# Reading a minibinder's interface with a HicB-like antitoxin, mutant by mutant

The binder covers a target helix, where hydrophobic side chains lie among glutamates, and the strands beside it. The target is a HicB-like antitoxin domain-containing protein from Atribacterota, and the binder is a helical minibinder of 84 residues.

Target sequence: MKKNGKKQYIVVTHVIKKENDQYVATCPEFNVSSFGETVEEANDNLKEAILLYLEGIEELKIRDQIFKEKSIATYTSKPKSIINDYKFEKKLGNQPFIKKEPLRVALWK

Starting binder sequence: MKALLKRIRRRAEEISGDKRSRRQFFALLLEAFREYEEEGSEDPADLLAALTSFLTALSKGSPEAVKEVAEQLDETIDRFFERQ

Predicted starting complex, target first:
């Protein structure tokens, strides 16, 4: 079965922090943010926002430039999620939840 | 193009924040970016990031979050066209 042939994955950072009565999720590599009533919801919404962002930079033909500038590596198989290094922040009483999460990207070229 | 982008932003605030409406506005903005890409002098990635954050905030964020990202989007639009 033919699926465009060139599927790749990237790993991006999700920083999730509670603010007021909701969670804010941010992808610092792309400066994209989203929100949710739970950590899981904010994370899922951020994933959607990142996918829209990736669609946009692909359409504008600047994806390779952005990936180079932000040092984004691409993988042909799904990398592992890495839940974070917020141990230092937890020690300080801050509670951002940080993870590196694989995201499948579709390439049309 | 600056006036078009701000008009589209205002339209999004008036319409539903559902997923289909957000994608439709995103597609319109990408078409506008294509017409502007020949000038290629500014970094459209920052504008695109601000737009996706704004669209997500309209459906998911608190009133304070929506205000913050809307201000960021307006500032990014102004900066993108500052030398116009």
């Amino acid at each position: 079965m033919k699926k465009n042939g060139k599927k790749q994955y990237i790993v991006v950072t999700h920083v999730i922090k509670k603010e007021n009565d909701q969670y804010v999720a941010t992808c610092p590599e792309f400066n994209v943010s989203s929100f949710g009533e739970t950590v899981e919801e904010a994370n899922d919404n951020l994933k959607e926002a990142i996918l829209l962002y990736l669609e946009g930079i692909e359409e504008l033909k600047i994806r390779d430039q952005i990936f180079k500038e932000k040092s984004i590596a691409t993988y042909t198989s799904k990398p592992k999620s890495i839940i974070n290094d917020y141990k230092f922040e937890k020690k300080l009483g801050n509670q951002p939840f940080i993870k590196k999460e694989p995201l499948r990207v579709a390439l049309w070229k | 193009m600056k006036a078009l982008l701000k008009r589209i932003r205002r339209r999004a605030e008036e319409i539903s924040g559902d997923k289909r409406s957000r994608r439709q506005f995103f597609a319109l903005l990408l078409e506008a970016f294509r017409e502007y890409e020949e000038e290629g002098s500014e970094d459209p990635a920052d504008l695109l990031a601000a737009l996706t954050s704004f669209l997500t905030a309209l459906s998911k964020g608190s009133p304070e979050a929506v205000k913050e990202v809307a201000e960021q989007l307006d500032e990014t639009i102004d900066r993108f066209f500052e030398r116009q």

Every structure and verdict here is computed, and none reflects a measured affinity. Mutations are always in the binder, and target residues are marked as such. Each mutant is built on and compared with the current lead, initially the starting design.

## 1. L48M/S53V

How would predicted binding shift with L48M/S53V?

Result: It would likely weaken, and no reliable pose emerges. In the lead's helix 3, L48 rests on target Y53, G56 and I57, while S53 hydrogen-bonds to the target S33 backbone. Valine lacks that hydroxyl, but either mutation could be responsible.

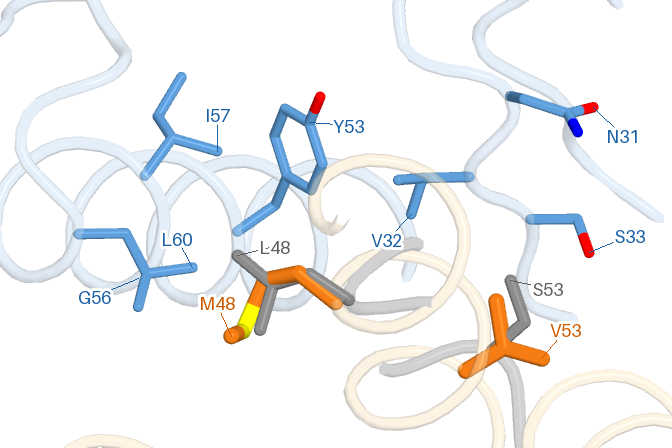
L48M/S53V near target S33, Y53, G56 and I57, with old side chains gray, new ones orange and target residues blue. Throughout, dashed lines are the polar contacts of just the one model drawn; the text follows the consensus of the predictions, so the two can differ.

## 2. A45F

Is A45F predicted to be a stronger or weaker binder than the current lead?

Result: A weaker one, which cannot be placed with confidence. A45, in helix 3, sits against target I66, where a phenyl ring may not fit.

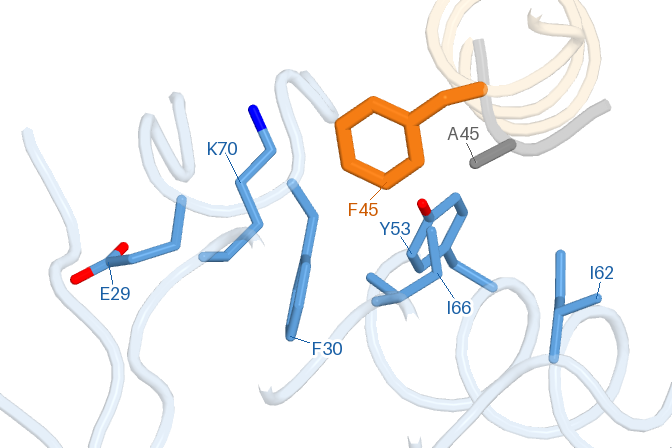
A45F near target F30, Y53, I62 and I66.

## 3. T52V

Does T52V help or harm predicted binding?

Result: It helps, and becomes the current lead. This helix 3 position keeps its contacts with target L52 and Y53 and adds target A49. Replacing a hydroxyl with a methyl probably suits that hydrophobic patch without adding much bulk.

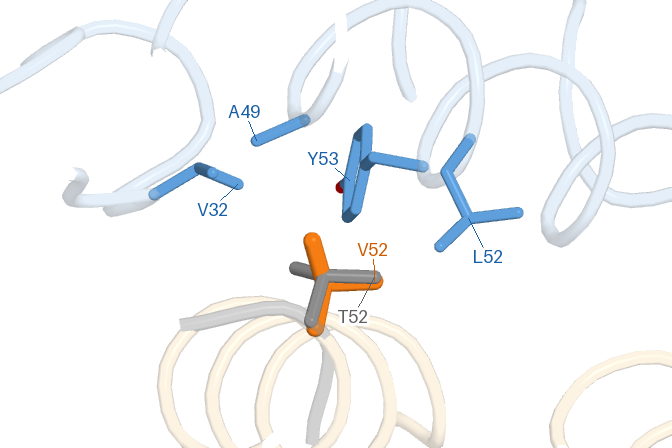
T52V with target V32, A49, L52 and Y53.

## 4. R34Q/A49M

Is R34Q/A49M predicted to strengthen or weaken binding?

Result: To weaken it greatly, leaving the pose uncertain. Glutamine cannot make the salt bridge from R34, in helix 2, to target E59. Methionine may crowd target Y53, which the binder's A49 touches. The effects cannot be separated.

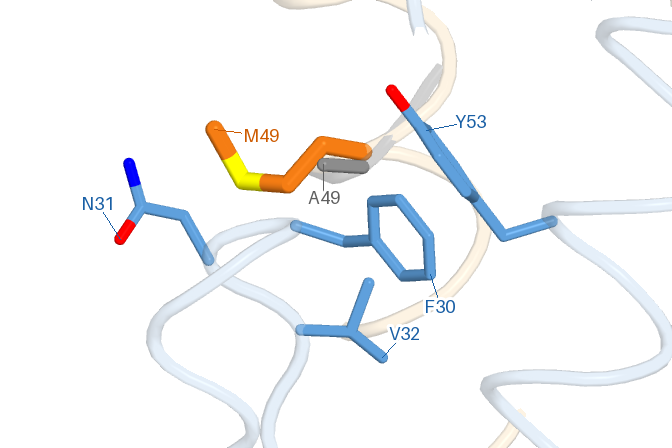
A49M near target F30, N31, V32 and Y53.

## 5. R23I/S53Y/T56W

Is R23I/S53Y/T56W expected to be deleterious?

Result: Yes, severely, with no dependable pose. R23I removes the charge paired with target E55. The other mutations put large rings where small side chains meet target S33 and S34, so crowding is also plausible.

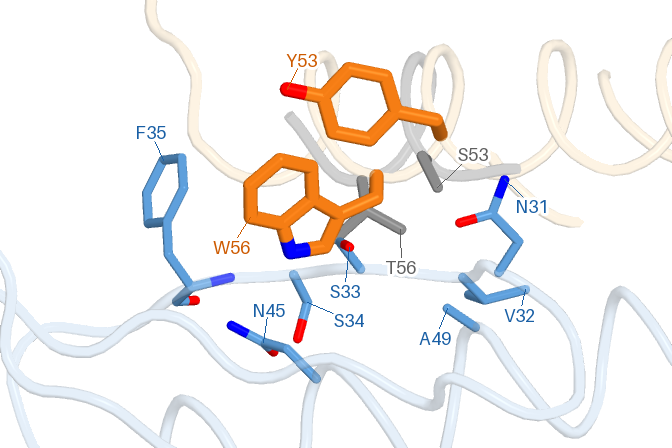
T56W and S53Y near target S33, S34 and F35.

## 6. R7E/K60Y

How would R7E/K60Y shift predicted binding?

Result: It would probably strengthen, and both mutations are carried forward. In helix 3, Y60 retains lysine's packing on target F35 and N45 and adds hydrogen bonds to target E48 and, through backbone, target Q22. T56 also gains one to target S34. Position 7 makes no steady contact before or after, so tyrosine is the likelier cause, though it is not tested alone.

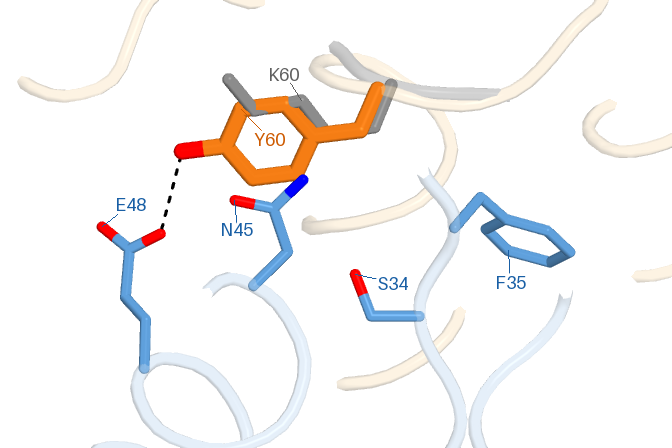
K60Y with target S34, F35, N45 and E48.

## 7. A65H

Is A65H modelled as a stronger or weaker binder?

Result: Neither, and the lead stands. In helix 4, histidine keeps alanine's contact with target F35, reaches target E19 and hydrogen-bonds to target Q22. S62 loses its own bond to that glutamine, perhaps cancelling the gain.

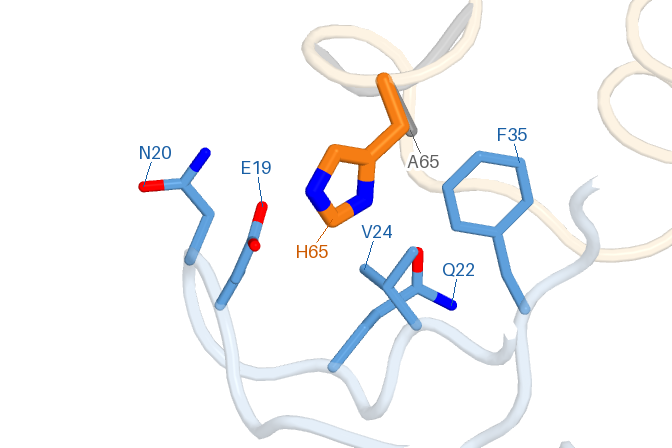
A65H with target E19, Q22 and F35.

## 8. K19R/T56A

Does K19R/T56A help or harm computed binding?

Result: Neither, really, so it is set aside. Arginine preserves the salt bridge to target E48, though R22 loses its own. A56 still touches target S34 but gives up the hydrogen bond and the contact with target A49. These losses appear tolerable here.

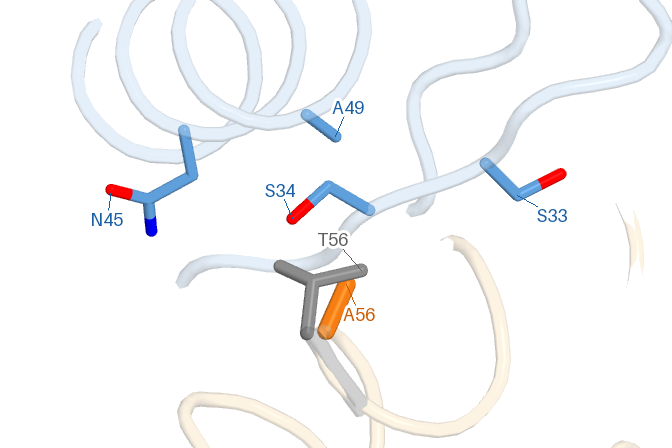
T56A with target S33, S34, N45 and A49.

## 9. S41P/T56A

Is S41P/T56A predicted to strengthen or weaken binding?

Result: To weaken it. A56 again lacks the bond to target S34, and Y60 trades target N45 and E48 for target Q22, G36 and E37. Position 41 makes no steady contact, but since T56A is tolerated alongside K19R, a proline stiffening this loop may contribute.

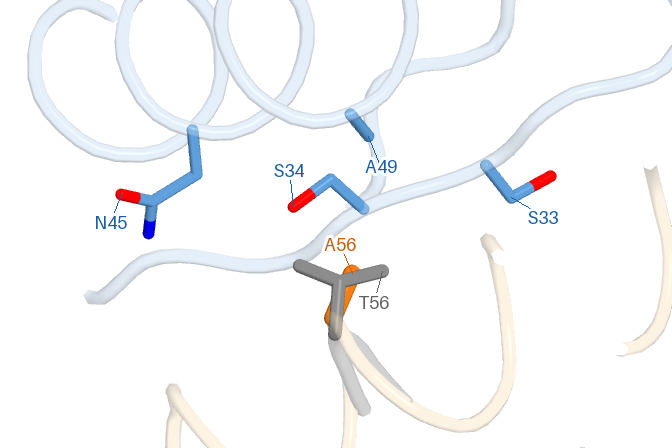
T56A beside target S33, S34, N45 and A49.

## 10. L51F

Is L51F deleterious to predicted binding?

Result: No, it is advantageous and becomes the current lead. Neither side chain at this helix 3 position steadily touches the target, although Y60 now packs on target E48. Altered packing within the binder is a possible cause, which the contacts cannot establish.

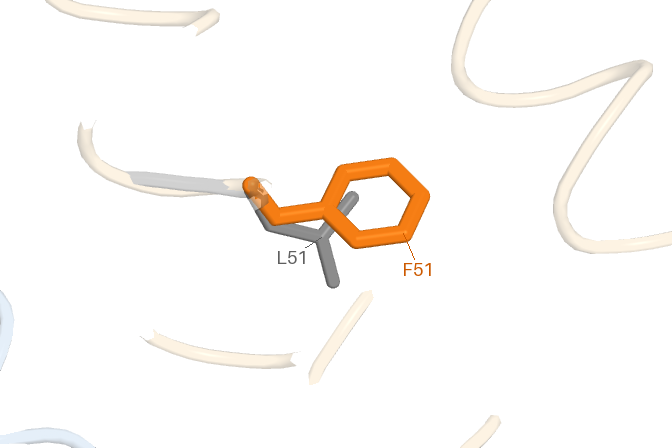
L51F, with no target residue close enough to draw.

## 11. E42F

How would predicted binding respond to E42F?

Result: It would probably not shift, and the lead is unchanged. This loop position has no lasting target contact as glutamate or phenylalanine. K19 stops packing on target E48, at no evident cost.

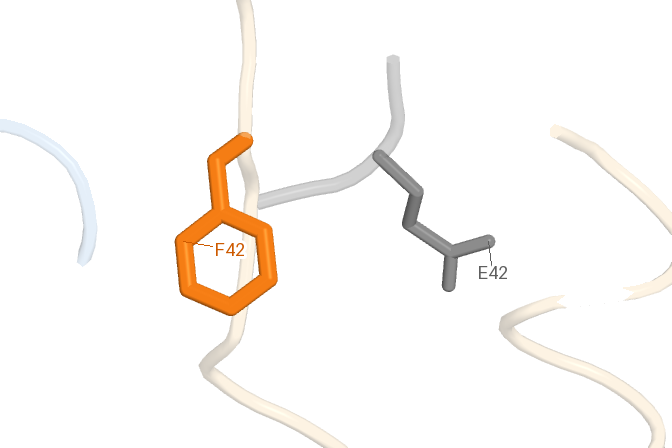
E42F, with the old binder laid onto the new pose and no target residue near enough to show.

## 12. A49R/Y60N

Is A49R/Y60N expected to bind more strongly or more weakly?

Result: More weakly. R49 extends beyond target Y53 to target N31 and V32. N60 hydrogen-bonds to target S34 and N45 but gives up tyrosine's contacts with target F35 and E48, while T56 loses its bond to target S34. The new contacts may not repay the missing ring, though arginine could share the blame.

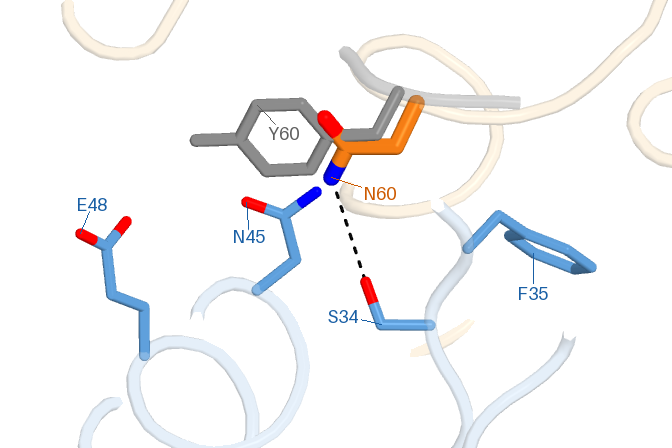
Y60N with target S34, F35, N45 and E48.

## 13. V66T

Does V66T help or harm modelled binding?

Result: Neither, so V66 stays. The added hydroxyl in helix 4 finds no steady target partner, and valine has none either. Packing of K19 and Y60 on target E48 lapses without apparent penalty.

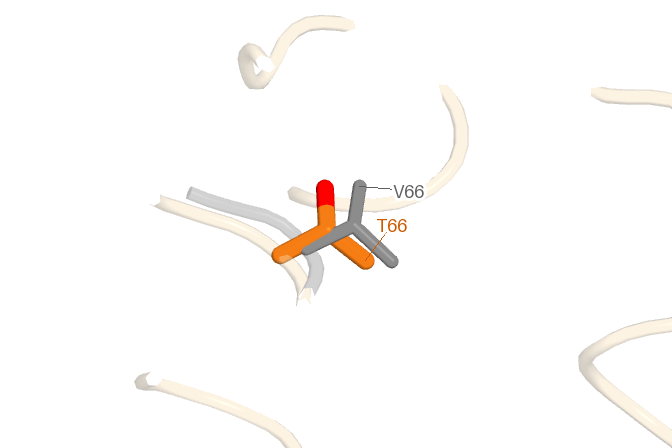
V66T, with no target residue within drawing range.

## 14. E42F/T76A/R83A

Is E42F/T76A/R83A predicted to strengthen or weaken binding?

Result: Neither, and it is not kept. None of these positions consistently touches the target before or after, which fits the unchanged prediction. R22 picks up target L52 to no clear benefit.

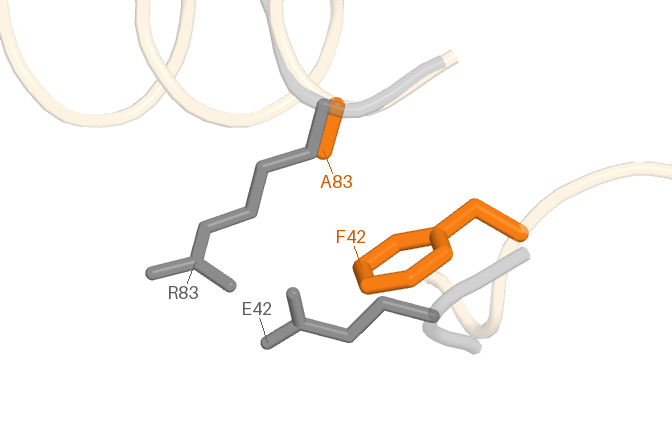
E42F and R83A, with no target residue close enough to show.

## 15. F26Y

Is F26Y predicted to be deleterious?

Result: No, it is neutral, and F26 remains. The helix 2 ring still lies on target L52 and G56, and its new hydroxyl bonds to their backbone. Those bonds may only offset the cost of taking a polar group out of water.

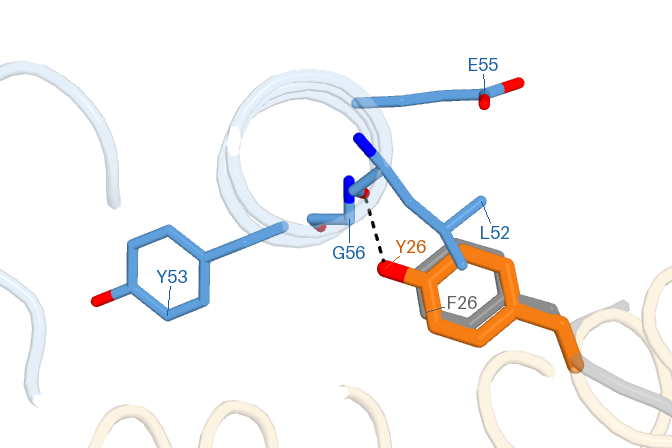
F26Y with target L52, Y53, E55 and G56.

## 16. S53P

How would S53P shift predicted binding?

Result: It would likely weaken. Proline touches target S33 but loses serine's hydrogen bond to its backbone. The bonds from T56 to target S34 and Y60 to target E48 also disappear, suggesting that proline disturbs helix 3.

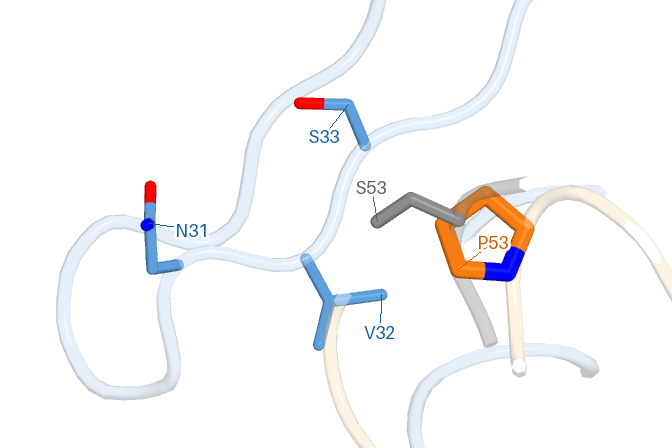
S53P with target N31, V32 and S33.

## 17. D18N/E42F/S62T

Is D18N/E42F/S62T modelled as a stronger or weaker binder?

Result: A stronger one, and it becomes the current lead. In a loop, T62 packs on target Q22 where serine made hydrogen bonds. Loop positions 18 and 42 still lack steady contacts, though losing their negative charges may suit this glutamate-rich surface. E42F is neutral alone, and no single mutation can be credited.

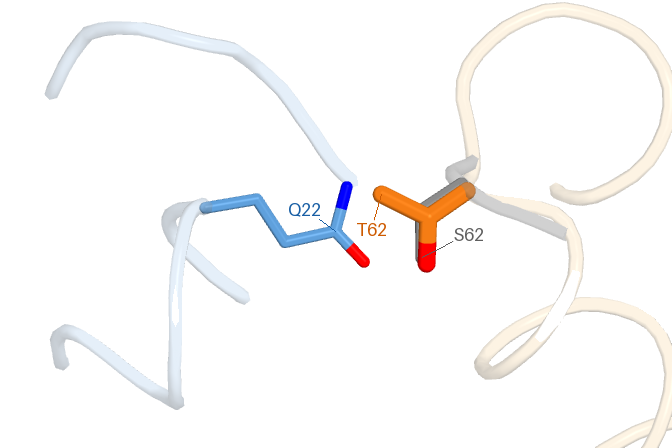
S62T with target Q22.

## 18. K19R/T56A/A65H

Does K19R/T56A/A65H help or harm predicted binding?

Result: It harms. H65 spreads over target E19, N20, Q22, V24 and F35, but A56 loses the bond to target S34, and this time R19 has no salt bridge to target E48. Mutations tolerated on an earlier lead need not be tolerated together on this one.

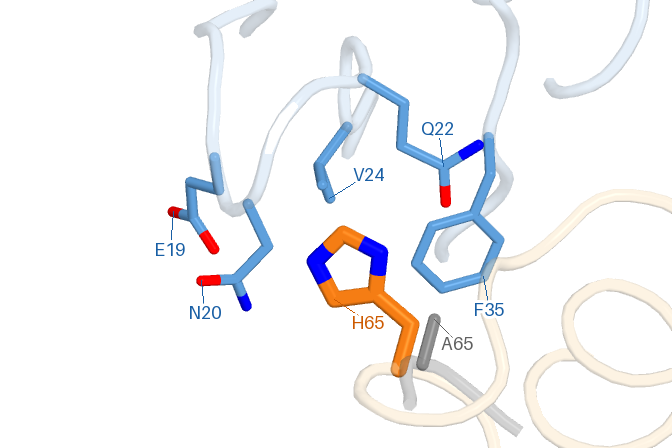
A65H with target E19, N20, Q22, V24 and F35.

## 19. R22M/F26Y/A57V

Is R22M/F26Y/A57V predicted to strengthen or weaken binding?

Result: To weaken it greatly. M22 forfeits the salt bridge to target E48 and only grazes target L52. V57 still meets target F35, but T62 leaves target Q22. Y26 repeats the backbone bonds of its neutral single mutant, so the lost charge or the extra bulk at 57 is more suspect.

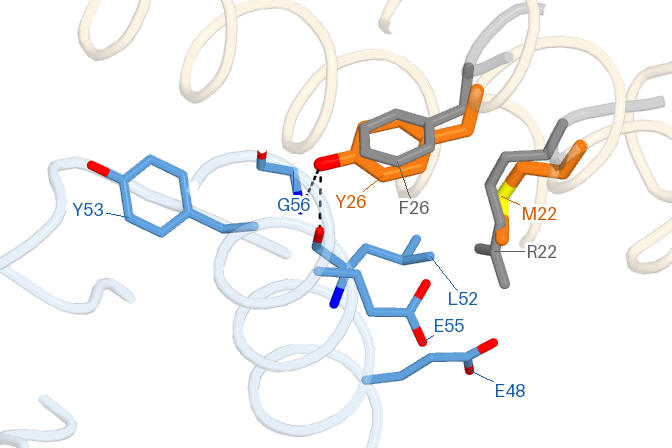
F26Y and R22M with target E48, L52, E55 and G56.

## What this target wants from a binder

The best design is mutant 17, carrying R7E/D18N/E42F/L51F/T52V/K60Y/S62T. It is predicted to bind far better than the start, with a confidently modelled interface.

Final binder sequence: MKALLKEIRRRAEEISGNKRSRRQFFALLLEAFREYEEEGSFDPADLLAAFVSFLTALSYGTPEAVKEVAEQLDETIDRFFERQ

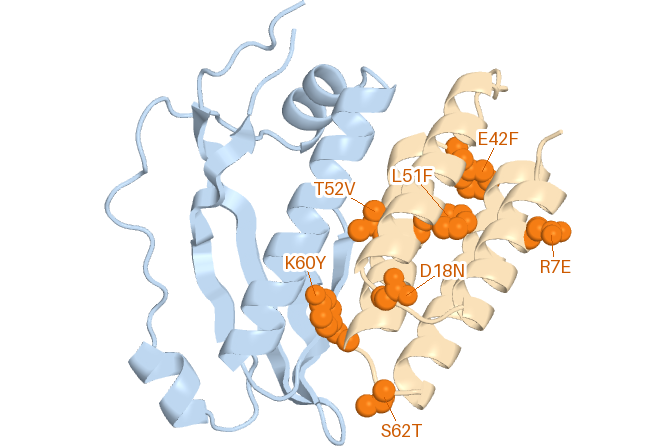
The final complex, with the target pale blue, the binder pale orange and side chains differing from the start as orange spheres.

The predictions favor hydrophobic side chains along the target helix: F26, L30, F33, L48 and V52 cover target A49, L52, Y53, G56, I57 and L60. Positive charges flank them, with K19 and R22 facing target E48, R23 facing target E55 and R34 facing target E59.

Along the strands, the favored design uses small hydroxyl side chains, S53 and T56, to bond with target S33 and S34. Aromatic Y60 spans target F35, N45 and E48, and T62 rests on target Q22. F51 helps without steady target contact.

The predictions discourage a large ring at 45 and proline at 53. Mutants that enlarge binder A49 or A57, or remove arginine at 22, 23 or 34, also fare poorly, though always with other mutations present. Extra hydrogen bonds alone, as at 26 and 65, bring no predicted gain.